# Tuning an antibody against a PepSY domain protein

The starting design is an antibody Fv, a heavy chain (HC) paired with a light chain (LC), set against loops of a PepSY domain-containing protein from Bacillaceae.

Target: MSKKEEDKIVQRSTQLAKAYFKEKLGYEIIVNKHEFTSRTNGTEIFIYGYEKGDKENKVSATIDYSGDEYKVQMVGIDKKVK

Starting design: VH: QVQLVQSGAEVKKPGASVKVSCKASGYTFTEKYIHWVRQAPGQGLEYMGWIDPEDGDTNYAQKFQGRVTMTRDTSISTVYMEVRRLRSDDTAVYYCATISSKTNVWGQGTLVTVSS VL: DIVMTQSPSSLSASVGDRVTITCRASQNIINRLHWYQHEPGKAPKLLIYAASNLHGGVTSRFSGSGSGTDFTLTISTLQPEDFATYYCLQDRFRPWTFGGGTKVDIK

Numbering runs sequentially along each chain, and residues without an HC or LC label belong to the target. The HC loops surround the charged target loop from K52 to E56, while the LC meets G26 to E28 and the strand residue E51.

Nothing here is measured in a lab: structures are predicted, and a computed score decides each effect. Every round mutates the best design so far, the parent sequence.

## Round 1

HC T to E at position 30 changes a residue whose backbone hydrogen-bonds to K55. LC I to Q at 30 alters a faint contact with L25 and G26, and LC R to K at 94 replaces the salt-bridge partner of E28.

The set is computed to be neutral, and the parent stays. The backbone bond survives, and LC K94 trades the bridge for a hydrogen bond to the K52 backbone, suggesting that this bridge is replaceable.

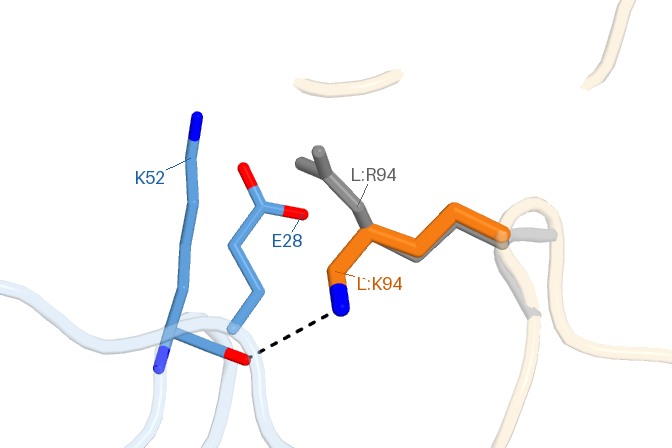
LC R to K at 94 near E28 and K52, with the old side chain gray, the new one orange and target residues blue. The close-ups each come from a single predicted structure, whose polar contacts are dashed; the description keeps to bonds found in a majority of the models.

## Round 2

The mutations are HC D to P at position 52, HC T to N at 103 and LC Y to R at 49. The old residues form a salt bridge with K55, hydrogen-bond to E56 and graze K80, respectively.

Binding is predicted to weaken, and no reliable pose emerges. Losing the acid beside K55 is one possible cause among three.

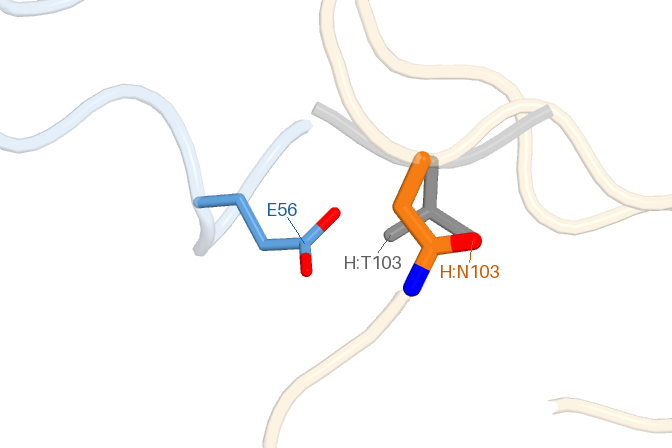
HC T to N at 103 near E56, overlaid on the parent's pose.

## Round 3

HC Y to L at position 33 replaces a CDR-H1 residue that lies along K52 to K55 and hydrogen-bonds to the G53 backbone.

This mutation is expected to reduce affinity, and the pose becomes uncertain. Leucine has neither the flat ring nor the hydroxyl, which probably suit this loop's exposed backbone.

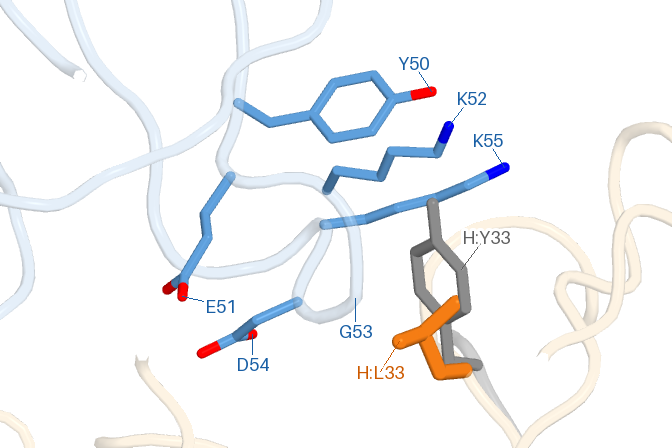
HC Y to L at 33 beside Y50 through K55, overlaid on the parent's pose.

## Round 4

The HC takes D to I at position 52, D to S at 57 and T to I at 103. These residues pair with K55, K52 and E56, respectively.

The variant is inferior by the score and cannot be placed confidently. Removing two acids that face lysines, along with a hydroxyl, plausibly costs too much polar pairing.

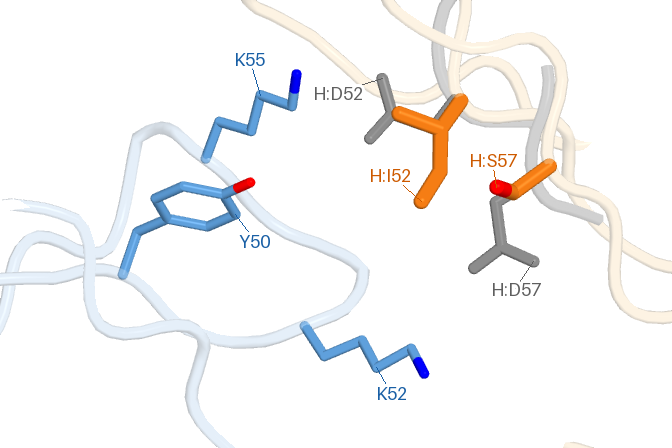
HC D to I at 52 and D to S at 57 near Y50, K52 and K55, overlaid on the parent's pose.

## Round 5

HC I to L at position 99 and LC W to Q at 96 replace residues that only brush G53. LC N to I at 31 changes one with no stable contact.

Predicted binding is essentially unchanged, so the parent stays. LC I31 settles against V81 while both G53 contacts fade, suggesting that little rests on them.

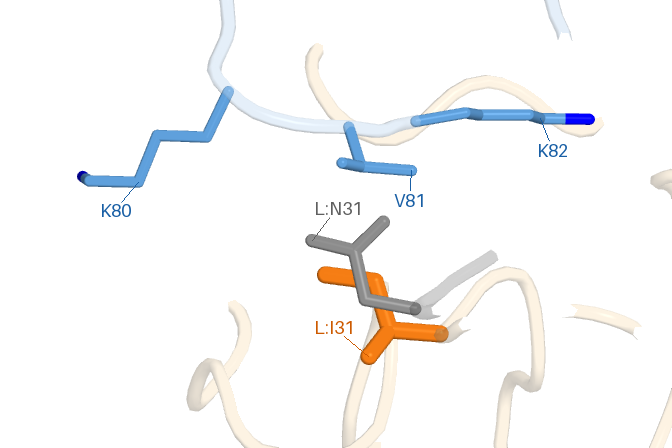
LC N to I at 31 near K80, V81 and K82.

## Round 6

HC F to I at position 29 alters a residue with no lasting target contact. In CDR-L3, LC D to N at 91 changes an acid close to E51, and LC W to H at 96 changes the ring brushing G53.

The combination is computed to be favorable and becomes the parent sequence. LC N91 lightly touches E51, the other two make no stable contact, and HC H35 gains a hydrogen bond to the G53 backbone. Relief of repulsion with E51 is a likely contributor, though not isolated.

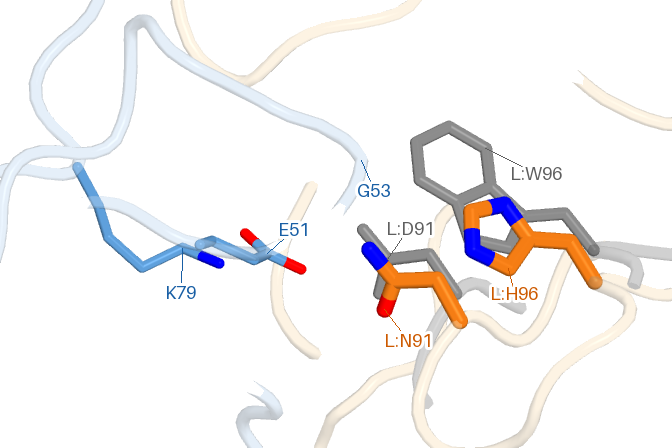
LC D to N at 91 and W to H at 96 near E51, G53 and K79.

## Round 7

HC D to M at position 57 replaces a CDR-H2 acid that, in this parent, only grazes K52.

Expected affinity is sharply reduced, with no trustworthy pose. So faint a contact hardly explains the loss, although negative charge near the target's lysines may matter at a distance.

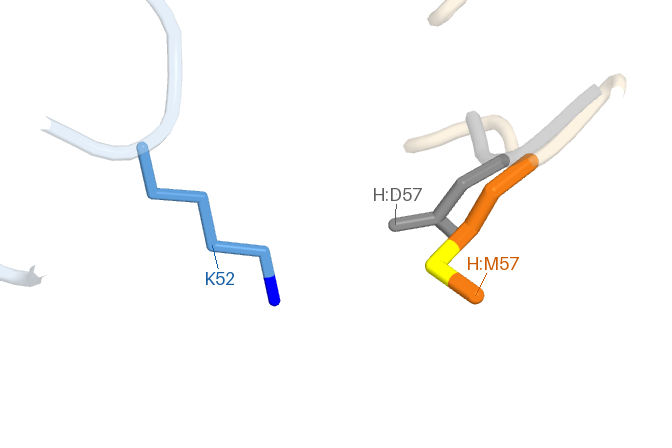
HC D to M at 57 near K52, overlaid on the parent's pose.

## Round 8

HC H to M at position 35 changes the residue bonded to G53. LC Y to I at 49 replaces a framework ring resting on K79, and LC A to P at 50 alters its noncontacting neighbor.

The result is computed to be unfavorable. HC M35 and LC I49 lose contact, and LC P50 just reaches K79. HC D57 gains a bridge to K52, but the HC K102 bridge to D78 and the HC T103 bond to E56 disappear, suggesting a shifted fit.

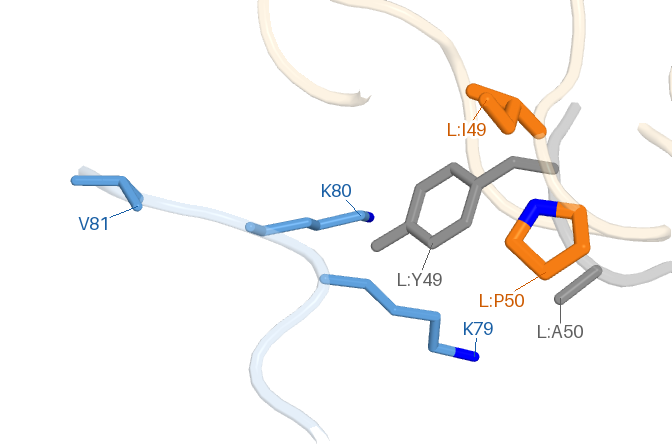
LC Y to I at 49 and A to P at 50 near K79, K80 and V81.

## Round 9

HC E to I at position 31 and E to N at 54 replace acids that respectively brush K55 and form a salt bridge with it. LC Y to K at 49 changes the ring on K79.

Together they are predicted to weaken binding. Both HC residues only skim K55, and LC K49 makes no stable contact. Less negative charge and an added lysine probably suit these basic patches poorly.

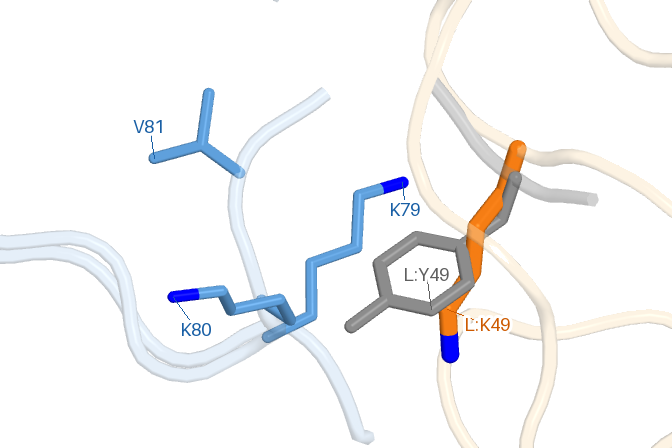
LC Y to K at 49 near K79, K80 and V81.

## Round 10

The mutations are HC D to W at position 52, HC K to L at 102 and LC Y to V at 49. The old residues pair with K55, pair with D78 while lying against E56, and rest on K79, respectively.

This design is far inferior by the score and finds no dependable pose. Hydrophobic side chains cannot replace the two salt bridges, a plausible cause.

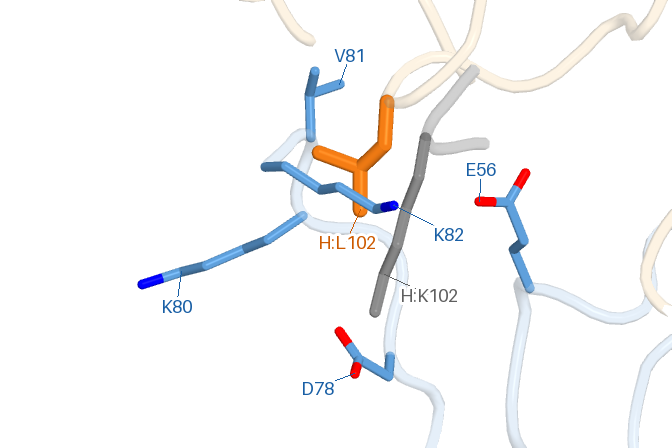
HC K to L at 102 near E56, D78 and K80 to K82, overlaid on the parent's pose.

## Round 11

LC R to D at position 92 reverses the charge of a CDR-L3 residue lying against G26.

Binding is predicted to weaken greatly, and the placement is unresolved. Aspartate may be too short to cover G26, or be repelled by acids such as E23 and E28.

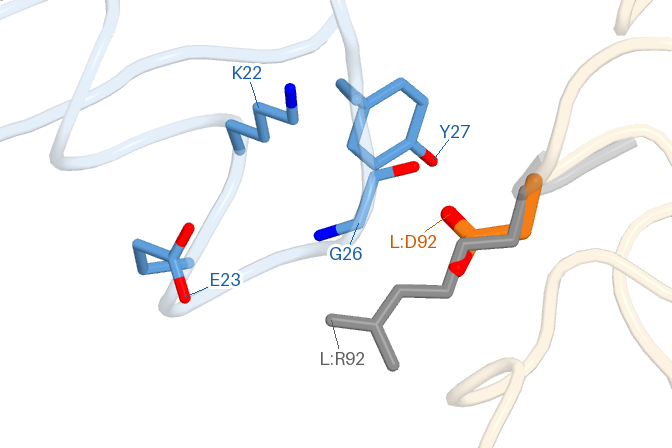
LC R to D at 92 near K22, E23, G26 and Y27, overlaid on the parent's pose.

## Round 12

LC H to R at position 96 changes a residue with no consistent target contact.

The mutation is expected to enhance affinity and is carried forward. LC R96 lightly touches E51, K52 and G53, HC H35 packs against G53, and HC T103 adds a backbone hydrogen bond to E56. Arginine's reach and positive charge near E51 may help seat the loop.

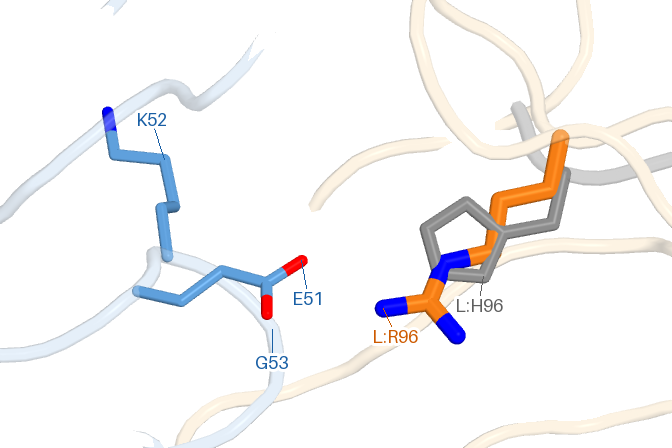
LC H to R at 96 near E51, K52 and G53.

## Round 13

HC K to R at position 102 changes the partner of D78. LC N to D at 91 replaces a residue now hydrogen-bonded to E51, and LC R to F at 94 replaces the partner of E28.

The set is computed to be strongly unfavorable. HC R102 keeps its bridge, but LC D91 only grazes E51 and LC F94 loses contact. Renewed repulsion with E51 would fit round 6, though the other mutations may contribute.

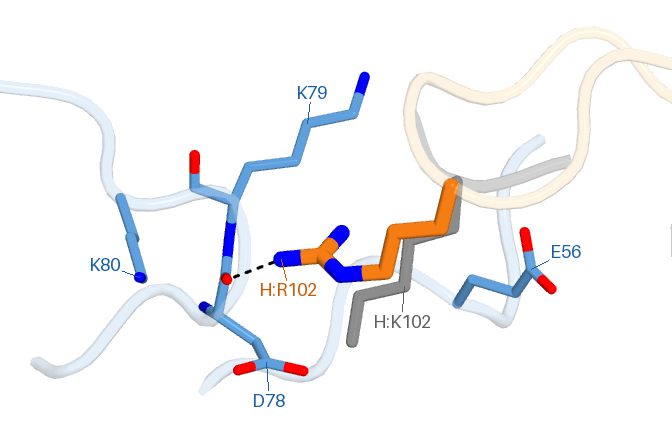
HC K to R at 102 near E56, D78, K79 and K80.

## Round 14

HC W to Y at position 50 swaps the CDR-H2 ring that leans on K52.

The score is about level, and the parent stays. HC Y50 touches K52 and G53 only lightly, so a smaller aromatic seems sufficient.

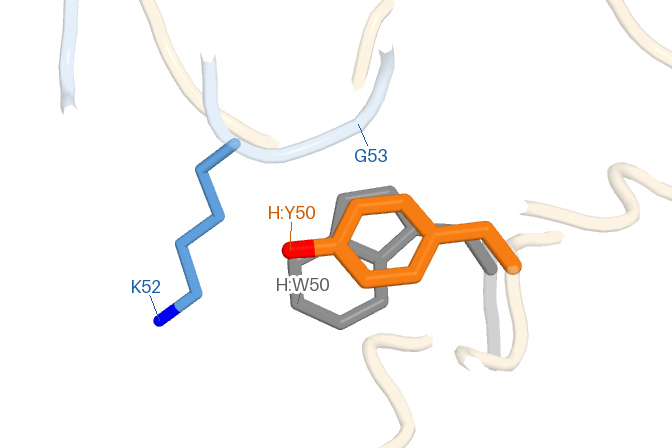
HC W to Y at 50 near K52 and G53.

## Round 15

HC S to N at position 101 and T to N at 103 change residues hydrogen-bonded to D54 and E56, respectively. LC R to W at 32 replaces a CDR-L1 residue that bonds to G26 and Y27 and forms a salt bridge with E51.

Affinity is expected to fall steeply. LC W32 packs against L25, Y27, I77 and K79, and HC N101 keeps a backbone bond to D54, but HC N103 only skims E56 and both bonds to E51 vanish. Added packing apparently cannot repay the polar losses.

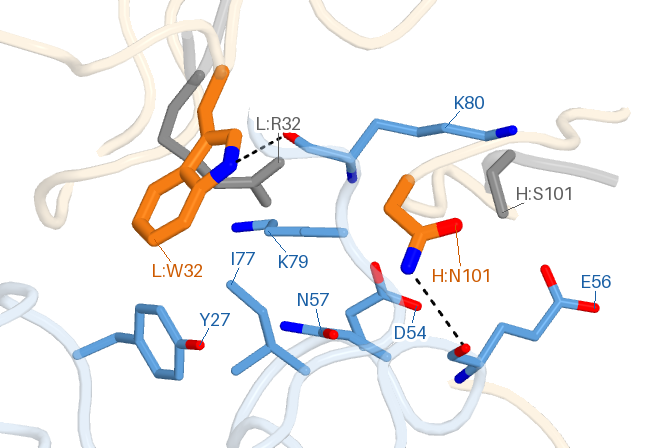
LC R to W at 32 and HC S to N at 101 near Y27, D54, E56, N57, I77, K79 and K80, with the parent overlaid on the variant's pose.

## Round 16

LC R to M at position 32 changes the same partner of G26, Y27 and E51, this time alone.

The variant is much inferior by the score. Methionine retains only the packing against Y27, suggesting that arginine's charge and hydrogen bonds are what count.

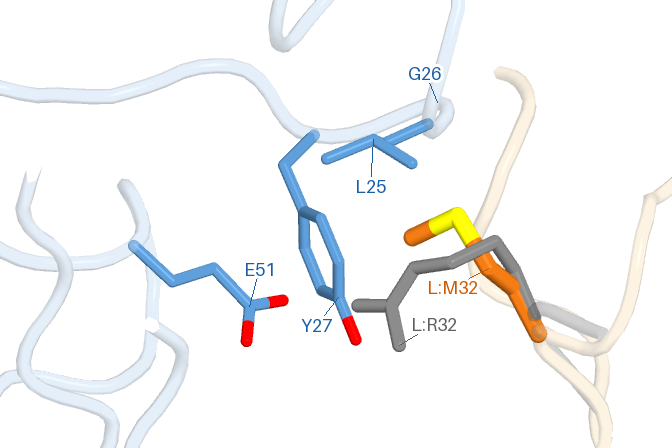
LC R to M at 32 near L25, G26, Y27 and E51.

## Round 17

The HC takes D to E at positions 52 and 57, where the old acids pair with K55 and graze K52, respectively. HC T to I at 98 changes a residue with no stable contact.

The trio is predicted to strengthen binding and is kept. HC E52 keeps the K55 bridge and adds packing, HC E57 bridges to K52, and HC I98 brushes E56. Longer acids plausibly reach the lysines better, though no mutation is tested alone.

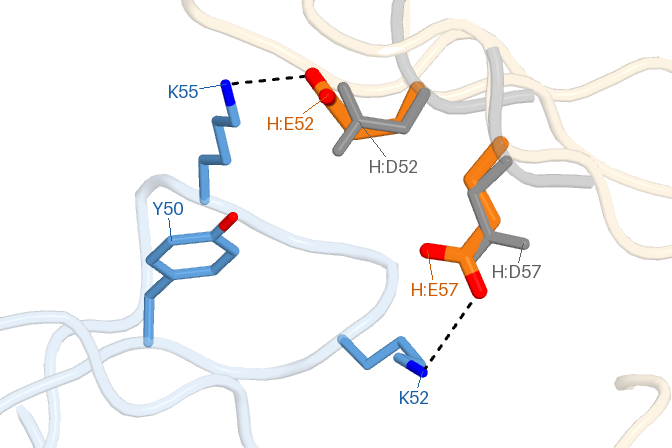
HC D to E at 52 and 57 near Y50, K52 and K55.

## What the target wants

The best design carries the mutations of rounds 6, 12 and 17. It is far superior to the start by the score, with a moderately confident predicted interface.

Final design: VH: QVQLVQSGAEVKKPGASVKVSCKASGYTITEKYIHWVRQAPGQGLEYMGWIEPEDGETNYAQKFQGRVTMTRDTSISTVYMEVRRLRSDDTAVYYCAIISSKTNVWGQGTLVTVSS VL: DIVMTQSPSSLSASVGDRVTITCRASQNIINRLHWYQHEPGKAPKLLIYAASNLHGGVTSRFSGSGSGTDFTLTISTLQPEDFATYYCLQNRFRPRTFGGGTKVDIK

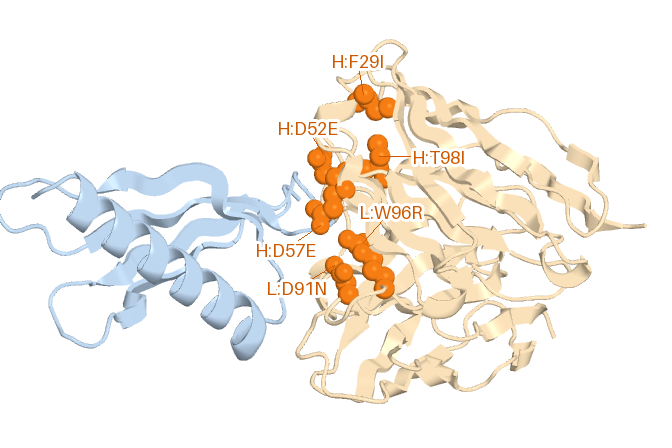
The whole final complex, target pale blue and binder pale orange, with side chains that differ from the start as orange spheres.

The predictions favor matching charges around the K52 to E56 loop. Acids at HC 52, 54 and 57 face K55 and K52, with glutamate at each in the best design. HC Y33 covers the loop, HC H35 and LC R96 bond to the G53 backbone, and HC 50 accepts either tryptophan or tyrosine.

Single mutations support HC Y33, an acid at HC 57, and arginines at LC 32, 92 and 96. Combined mutations point less firmly to neutral LC N91 beside E51, a hydroxyl at HC 103 for E56, a base at HC 102 for D78, and LC Y49.

The predictions disfavor acids at LC 92 and probably LC 91, and trading charged partners for hydrophobic side chains, even when the replacement touches more of the target.